Redesigning a small helical binder against a Streptomyces adenylyltransferase-domain protein

The target is an aminoglycoside adenylyltransferase domain-containing protein from Streptomyces, and the binder is a minibinder of 70 residues. Enzymes of the aminoglycoside adenylyltransferase family inactivate aminoglycoside antibiotics by attaching an AMP group to them.

Target sequence: MIAASDTAKLLGAIRESVREHSDGEGHLADNRVLNGCRSVAFCCTQQWVAKRRAGRDVAAVSVEFRPLIEAAMQSFERPRSAAEPLPADAVREFLGWVGDRVEKAIGAAGA

Starting binder sequence: SPPLHQAQAERVRSNPELRALLPTPEQYSRVIAEFLLNISDDALAAPPEAVVERFARFARDDGVDVLRRQ

The predicted pose of the binder on its target:
Amino acid sequence: MIAASDTAKLLGAIRESVREHSDGEGHLADNRVLNGCRSVAFCCTQQWVAKRRAGRDVAAVSVEFRPLIEAAMQSFERPRSAAEPLPADAVREFLGWVGDRVEKAIGAAGA
Amino acid sequence: SPPLHQAQAERVRSNPELRALLPTPEQYSRVIAEFLLNISDDALAAPPEAVVERFARFARDDGVDVLRRQ
């Protein structure tokens, strides 16, 4: 039950969050990848879904990013101290792609 | 009925007591989006009172930092 103006505000807020967290470096990049998946899932369905489901759904439709997302999901299943680093360039590319999807959703909401 | 995570997210987003923690709809949207993007699957599936309390703590403890990043 999201009014149209609330959706636009939420999409703008998601855009800012993705931009702020688009660094590919760092110990917990798996969380940033899965947050990206949750962002894409919201853009597509306007629903907040579980990170694991968002990860599966985005990986199913994106062959290019599937290996990265699967690695993120495997890492996310571990304790935070055992989280694996992910390839920084791949993470940045994915989060850039997520940002582009969010911009598209903002434009569609404005139309 | 909506999936559990969606129902919990909507419960938090539409809660007027939580909305009142922030002065404007824009600020609320920023803090709630950050919260919902980052919250773990298990934490969002917790009993509704726990999820509400978790958001209230997030808004108090991290809300200023979230809003400054604008």

The site on the target poses a mixed chemical problem. Most of it is helical, and greasy side chains such as Ile2, Leu10, Ile14 and Phe42 sit close to charged ones. Asp6, Glu16 and Glu20 bring negative charge, while Lys9, Arg38, Lys51 and Arg52 bring positive charge. A short loop, Trp48 to Ala50, adds a large aromatic surface and some exposed backbone. A binder therefore has to cover the greasy patches without burying a charge that has no partner. The starting design meets the site mainly with its helix 1 and helix 3, and with Asp41 at the front of helix 4. The structures and the outcomes below both come from a prediction model, not from measurement, and real binding may differ. The reference is always the best design so far, beginning with the starting design.

Trial 1 makes two mutations, Ala9Asn and Ser29Ala. In the reference, Ala9 on helix 1 lies against the target's Trp48, and Ser29 on helix 3 lies against the target's Lys9. Our calculations indicate that the pair strongly disfavors complex formation with the target, so the reference stays as it is. The model no longer places the binder with any certainty, so new contacts cannot be read. Asn is larger and more polar than Ala, which may suit the face of Trp48 poorly, but the two mutations are never separated.

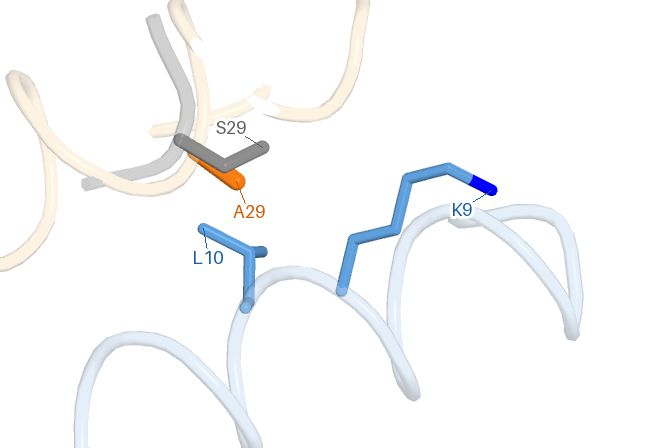
Close-up of Ser29Ala with the target's Lys9 and Leu10; the old side chain is gray, the new one orange and the target's residues blue. In every panel, a dashed line is a polar contact in that particular model; only those that persist from model to model count as bonds in the text.

Trial 2 is Pro2Arg, in the loop at the start of the binder. Pro2 has no lasting contact with the target in the reference. Our model estimates that Pro2Arg diminishes binding, and the mutation is not kept. The predicted position of the binder becomes uncertain here too, and the contacts offer no explanation for the loss.

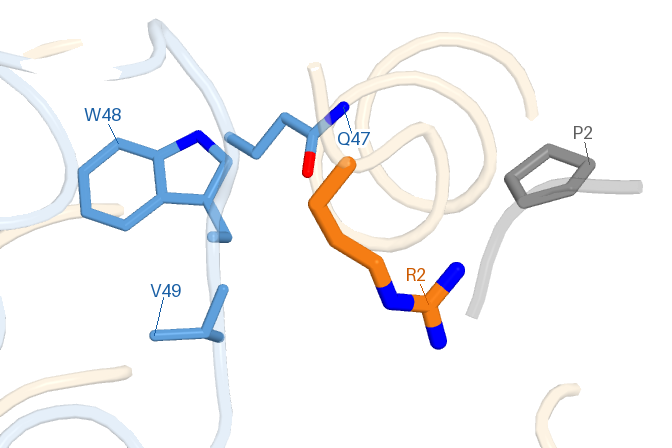
Close-up of Pro2Arg, with the variant laid onto the earlier design's pose, near the target's Gln47, Trp48 and Val49.

Trial 3 is Asn15Asp, in the loop after helix 1. Asn15 makes no lasting contact with the target. With Asn15Asp on the binder, predicted binding is up by a wide margin vs. the reference, and the mutation is carried forward. Asp15 does not touch the target either; the changes appear at the other end of helix 1. The binder's His5 leaves the target's Ala50 and now meets Asp6 and Leu10, with a hydrogen bond to Thr7. Gln6 gives up its contact with Gln47 and its backbone pairing with Trp48. Any benefit of the new negative charge is therefore probably indirect, and the contacts do not show how it arises.

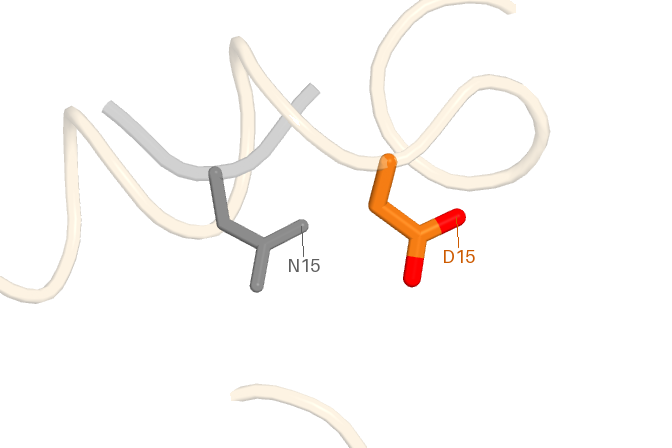
Close-up of Asn15Asp, with the old binder laid onto the new pose; no target residue is close enough to be drawn.

Trial 4 combines Arg30Tyr on helix 3 with Ile39Val in the loop that follows it. Arg30 only grazes the target's Ala13, while Ile39 makes a hydrogen bond to Arg38 through its own backbone. Our calculations indicate that the pair favors complex formation with the target, by a clear step, and both mutations join the reference. Tyr30 now rests against the target's Ala13, Glu16 and Ser17, and Val39 keeps the backbone bond to Arg38. Nearby, the binder's Glu34 hydrogen-bonds to Ser17 and Leu37 reaches Ser39, while Glu26 loses its packing against Lys9. The new side-chain contacts belong to Tyr30, whose broad ring likely covers this small-residue surface better than Arg does. No trial isolates it from Ile39Val, however, so the credit stays shared.

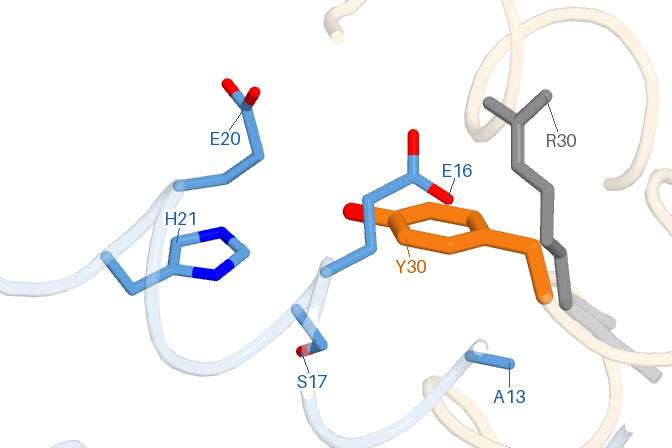
Close-up of Arg30Tyr with the target's Ala13, Glu16, Ser17, Glu20 and His21.

Trial 5 is Leu44Ile on helix 4. Leu44 sits against the target's Trp48 and Val49. Our model estimates that Leu44Ile does not change binding appreciably, and the reference keeps Leu44. Ile44 holds on to Trp48 but loses Val49. The two side chains are equally greasy and similar in size, which probably explains why the exchange costs so little.

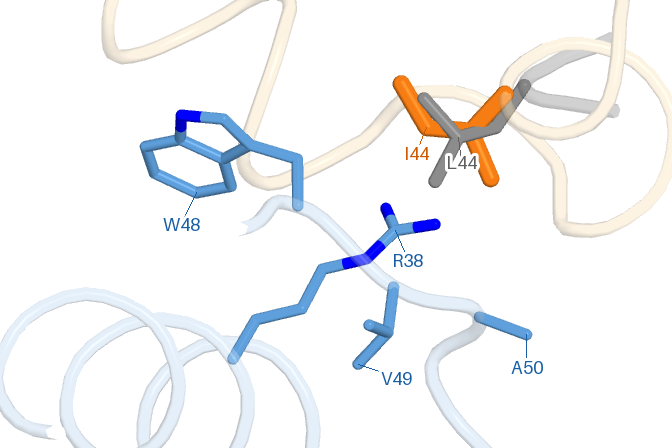
Close-up of Leu44Ile with the target's Arg38, Trp48, Val49 and Ala50.

Trial 6 is Gln70Asn, at the very end of the binder. Gln70 lies at the fringe of the interface, just within reach of the target's Glu16 and Glu20. With Gln70Asn on the binder, predicted binding is flat vs. the reference, which keeps Gln70. Asn70 settles against Glu16 alone. Both side chains are uncharged amides, so the chemistry at this edge hardly changes.

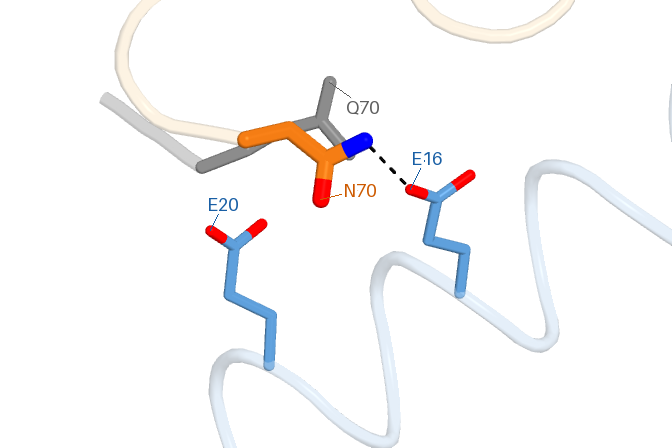
Close-up of Gln70Asn with the target's Glu16 and Glu20.

Trial 7 is Asp41Asn on helix 4. Asp41 does several jobs at once: it forms a salt bridge with the target's Arg38, touches Ala50 and Lys51, and uses its side chain to hydrogen-bond to the backbone of Lys51. Our calculations indicate that Asp41Asn strongly disfavors complex formation with the target, and the mutation is dropped. Asn41 keeps the hydrogen bond and the contact with Lys51, but the salt bridge and the contact with Ala50 are gone. Asn is nearly the same size as Asp but carries no charge, so the likely cost is the lost pairing with Arg38.

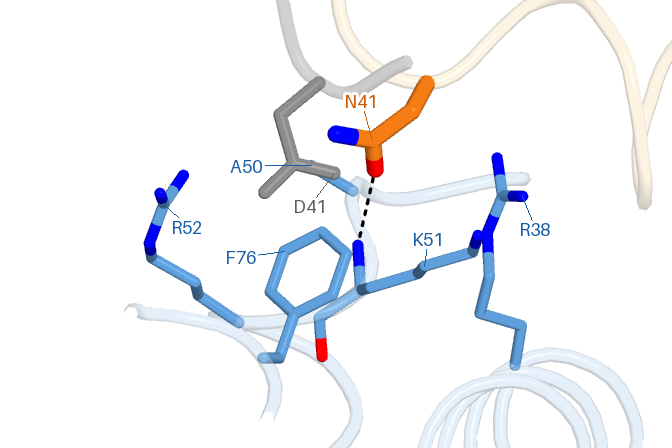
Close-up of Asp41Asn with the target's Arg38, Ala50, Lys51, Arg52 and Phe76.

Trial 8 is Leu37Glu on helix 3. Leu37 nestles among the target's Asn35, Ser39 and Trp48, and its backbone hydrogen-bonds to Arg38 and Lys51. Our model estimates that Leu37Glu greatly diminishes binding, so Leu37 remains in the reference. The binder loses a well-defined position on the target, which leaves no new contacts to describe. The likely reason is that a charged side chain is a poor replacement for a greasy one beside Trp48.

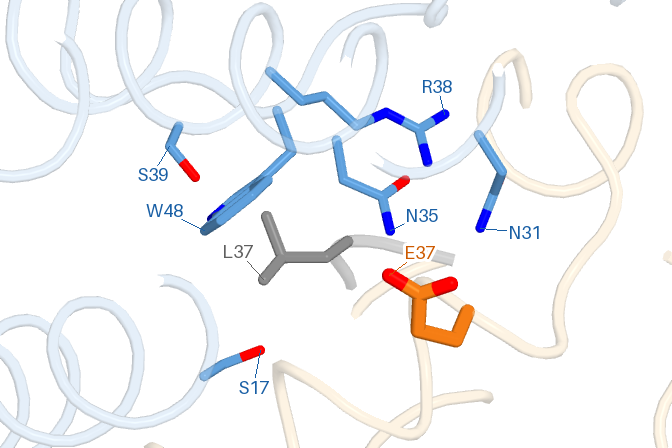
Close-up of Leu37Glu, with the variant laid onto the earlier design's pose, near the target's Ser17, Asn31, Asn35, Arg38, Ser39 and Trp48.

Trial 9 returns to Asp41 with Asp41Glu, which keeps the negative charge but lengthens the side chain. The contacts at stake are the same: the salt bridge with the target's Arg38, and the links to Ala50 and Lys51. With Asp41Glu on the binder, predicted binding is far down vs. the reference, which is unchanged. Glu41 still hydrogen-bonds to the backbone of Lys51 and still touches Ala50, but its salt bridge moves to Arg52. Tyr30 also loses Glu16 and Ser17. Charge alone is evidently not enough in the model; the shorter acid seems to suit Arg38 better.

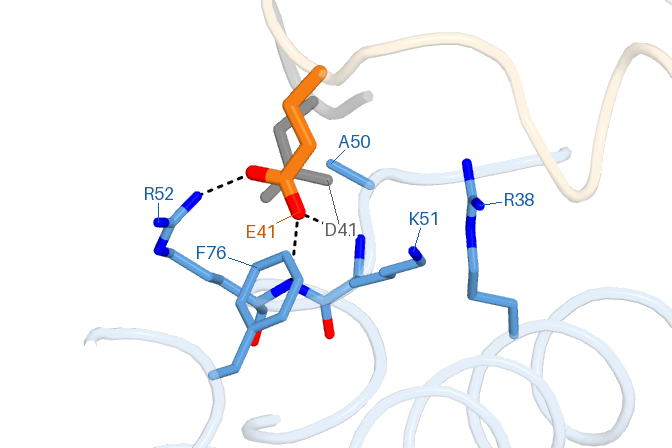
Close-up of Asp41Glu with the target's Arg38, Ala50, Lys51, Arg52 and Phe76.

Trial 10 pairs Leu37Tyr with Asn38Leu on helix 3. Leu37 has the contacts described above, and its neighbor Asn38 hydrogen-bonds to the target's Asn31 and Asn35. Our calculations indicate that the pair strongly disfavors complex formation with the target, and neither mutation is kept. The model again fails to place the binder reliably. Leu38 cannot replace the side-chain hydrogen bonds of Asn38, and Tyr37 is bulkier than Leu37, so either change could be responsible.

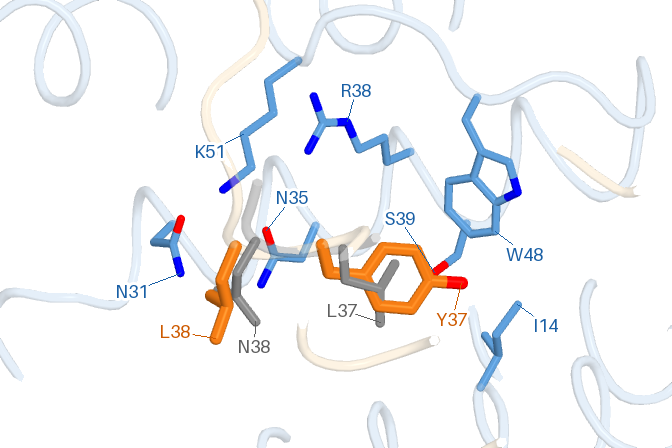
Close-up of Leu37Tyr and Asn38Leu, with the variant laid onto the earlier design's pose, near the target's Ile14, Asn31, Asn35, Arg38, Ser39, Trp48 and Lys51.

Trial 11 makes Ile32Trp and Leu36Val together, both on helix 3. Ile32 lies against the target's Leu10; Leu36 lies against Trp48 and makes a backbone hydrogen bond to Arg38. Our model estimates that the pair greatly diminishes binding, and the reference stands. Val36 retains both contacts of Leu36, whereas Trp32 only skims Leu10 and Trp48. His5 also loses Phe42, and Gln6 loses Ala3. The large Trp may fit badly where Ile sits, though the trial cannot separate the two mutations.

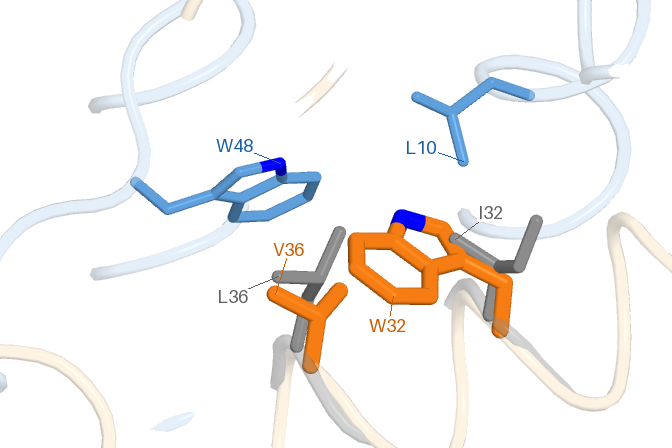
Close-up of Leu36Val and Ile32Trp with the target's Leu10 and Trp48.

Trial 12 is Leu4Gly, at the start of helix 1. Leu4 has only a marginal contact with the target's Trp48. With Leu4Gly on the binder, predicted binding is far down vs. the reference, so Leu4 stays. The binder's placement is lost, which is more than so small a contact would suggest. Gly has no side chain and makes helices more flexible, so the damage may lie partly within the binder itself.

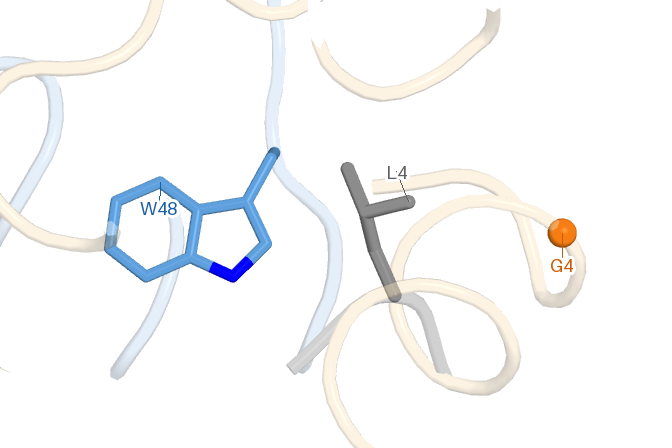
Close-up of Leu4Gly, with the variant laid onto the earlier design's pose, near the target's Trp48.

Trial 13 is Leu37Val, a smaller greasy side chain in place of the Leu that meets the target's Asn35, Ser39 and Trp48. Our calculations indicate that Leu37Val is close to neutral toward complex formation with the target, and the reference keeps Leu37. Val37 still reaches Asn35 and Trp48 and keeps its backbone bond to Arg38. It gives up Ser39 and the backbone bond to Lys51, which Asn38 now makes through its own backbone. A modest greasy side chain is probably what matters here, more than the exact shape of Leu.

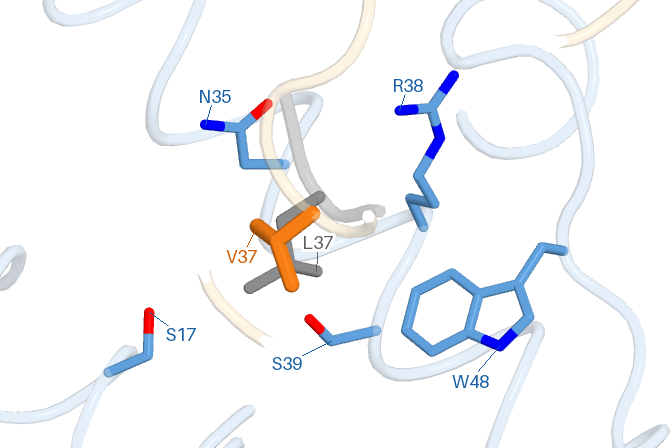
Close-up of Leu37Val with the target's Ser17, Asn35, Arg38, Ser39 and Trp48.

Trial 14 is Asp41Tyr, replacing the acid that pairs with the target's Arg38 by a large aromatic residue. Our model estimates that Asp41Tyr greatly diminishes binding, and Asp41 is retained. Tyr41 keeps no lasting contact with the target, and the backbone bond from Val39 to Arg38 disappears as well. Tyr has no negative charge to offer Arg38, which is the likely reason.

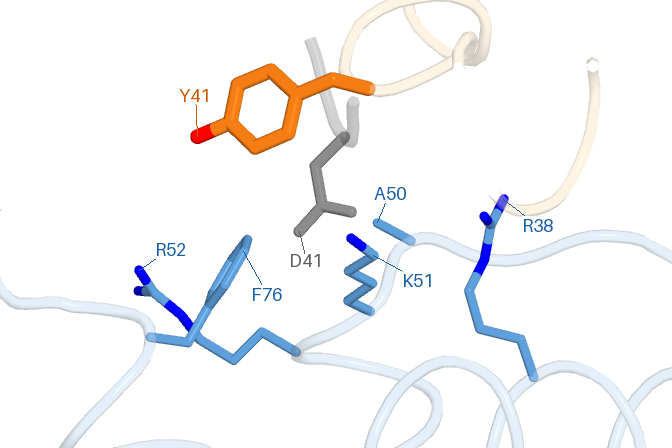
Close-up of Asp41Tyr with the target's Arg38, Ala50, Lys51, Arg52 and Phe76.

Trial 15 is Glu10Phe on helix 1. Glu10 has no lasting contact with the target. With Glu10Phe on the binder, predicted binding is flat vs. the reference, which keeps Glu10. Phe10 finds no lasting contact either, although Gln6 gains a hydrogen bond to the target's Thr7. The position probably lies too far outside the interface for its chemistry to matter much.

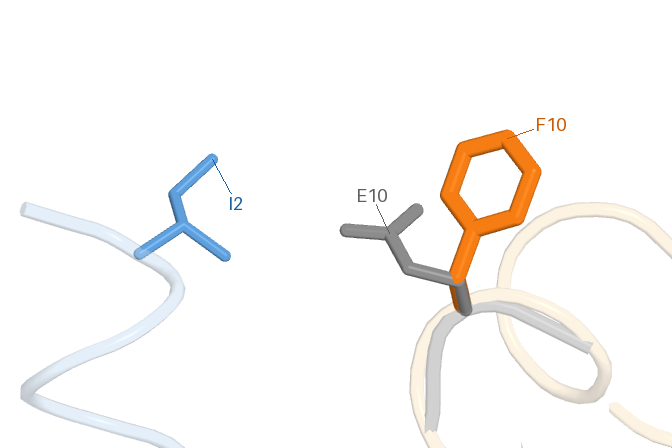
Close-up of Glu10Phe with the target's Ile2.

Trial 16 is Leu37Pro, at the same helix 3 position that contacts the target's Asn35, Ser39 and Trp48. Our calculations indicate that Leu37Pro strongly disfavors complex formation with the target, and the reference does not change. No dependable placement remains. Pro is a poor helix residue and has no backbone NH to give to a hydrogen bond, so it probably disturbs the helix as well as the contacts.

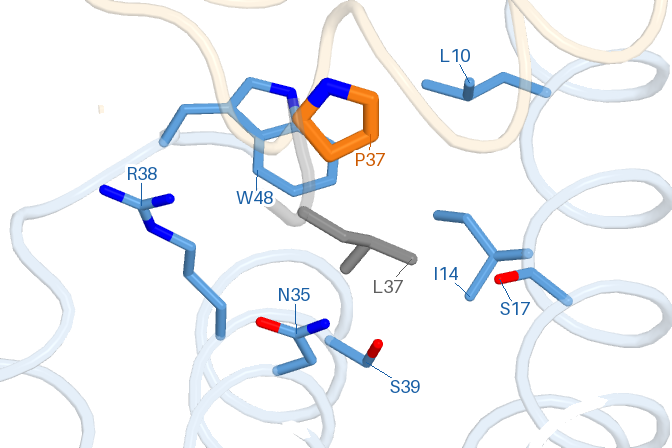
Close-up of Leu37Pro, with the variant laid onto the earlier design's pose, near the target's Leu10, Ile14, Ser17, Asn35, Arg38, Ser39 and Trp48.

Trial 17 is Leu36Phe, which tests Leu36 by itself. Leu36 lies against the target's Trp48 and makes a backbone hydrogen bond to Arg38. Our model estimates that Leu36Phe diminishes binding, and Leu36 is kept. Phe36 preserves both contacts, so the loss does not show at the position itself. Next to it, Leu37 loses Ser39 and its backbone bond to Arg38, and Asn38 loses Asn31. The bulkier ring may push these neighbors out of place.

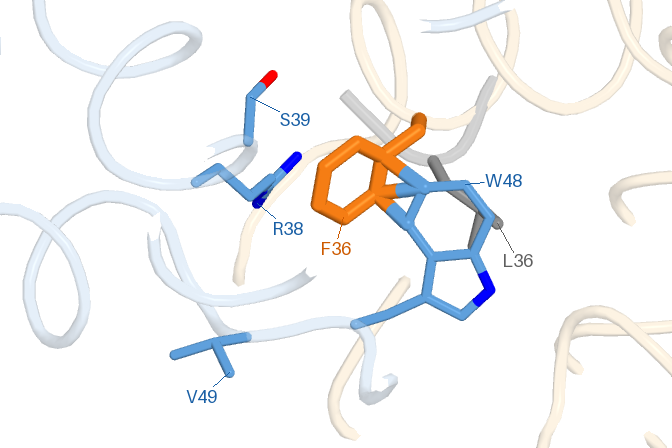
Close-up of Leu36Phe with the target's Arg38, Ser39, Trp48 and Val49.

Trial 18 is Glu34Gln on helix 3. Glu34 hydrogen-bonds to the target's Ser17. With Glu34Gln on the binder, predicted binding is flat vs. the reference, and Glu34 stays. Gln34 makes the same hydrogen bond. Gln is about the size of Glu but uncharged, so the negative charge seems to contribute little here.

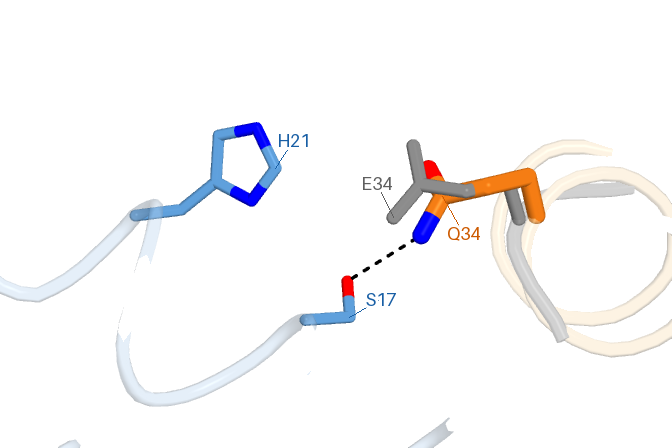
Close-up of Glu34Gln with the target's Ser17 and His21.

The best design is therefore the starting sequence with Asn15Asp, Arg30Tyr and Ile39Val, and it is predicted to bind far better than the start.

Final binder sequence: SPPLHQAQAERVRSDPELRALLPTPEQYSYVIAEFLLNVSDDALAAPPEAVVERFARFARDDGVDVLRRQ

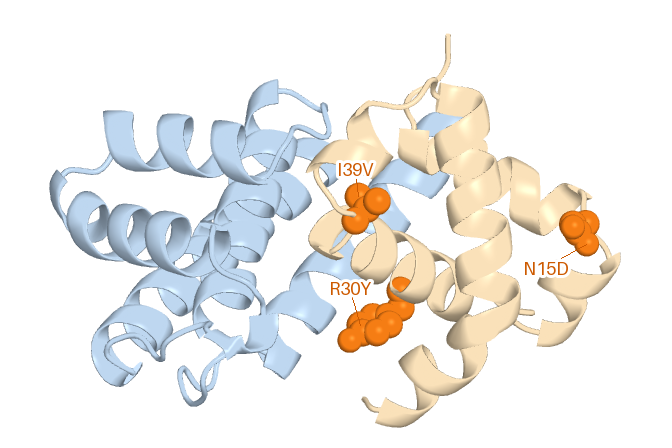
The whole final complex, with the target in pale blue, the binder in pale orange and the side chains that differ from the start as orange spheres.

Taken together, the predictions favor a binder that anchors itself to this target with helix 3 and the front of helix 4. Position 41 is the most demanding: it calls for Asp, since Asn, Glu and Tyr all lose the salt bridge with the target's Arg38 and all fare far worse. Position 37 wants a medium-sized greasy side chain beside Trp48. Leu and Val serve about equally, whereas Glu and Pro are to be avoided; Tyr looks risky, but was tried only alongside Asn38Leu. Leu is the safer choice at position 36, where Phe is worse and Val was tried only together with Ile32Trp. At position 44, either Leu or Ile can cover Trp48.

Facing the target's Ala13, Glu16 and Ser17, Tyr at position 30 is favored over Arg, with the caution that it arrived together with Ile39Val. Position 34 needs a side chain that can hydrogen-bond to Ser17, and Glu and Gln both do. Away from direct contact, Asp15 brings a large predicted gain by a route the contacts do not reveal, while Pro2Arg and Leu4Gly show that the start of the binder is sensitive too. Positions 10 and 70 tolerate the changes tried and are reasonable places to adjust other properties. The predictions advise against removing the acid that faces Arg38, placing a charge beside Trp48, or breaking helix 3 with Pro.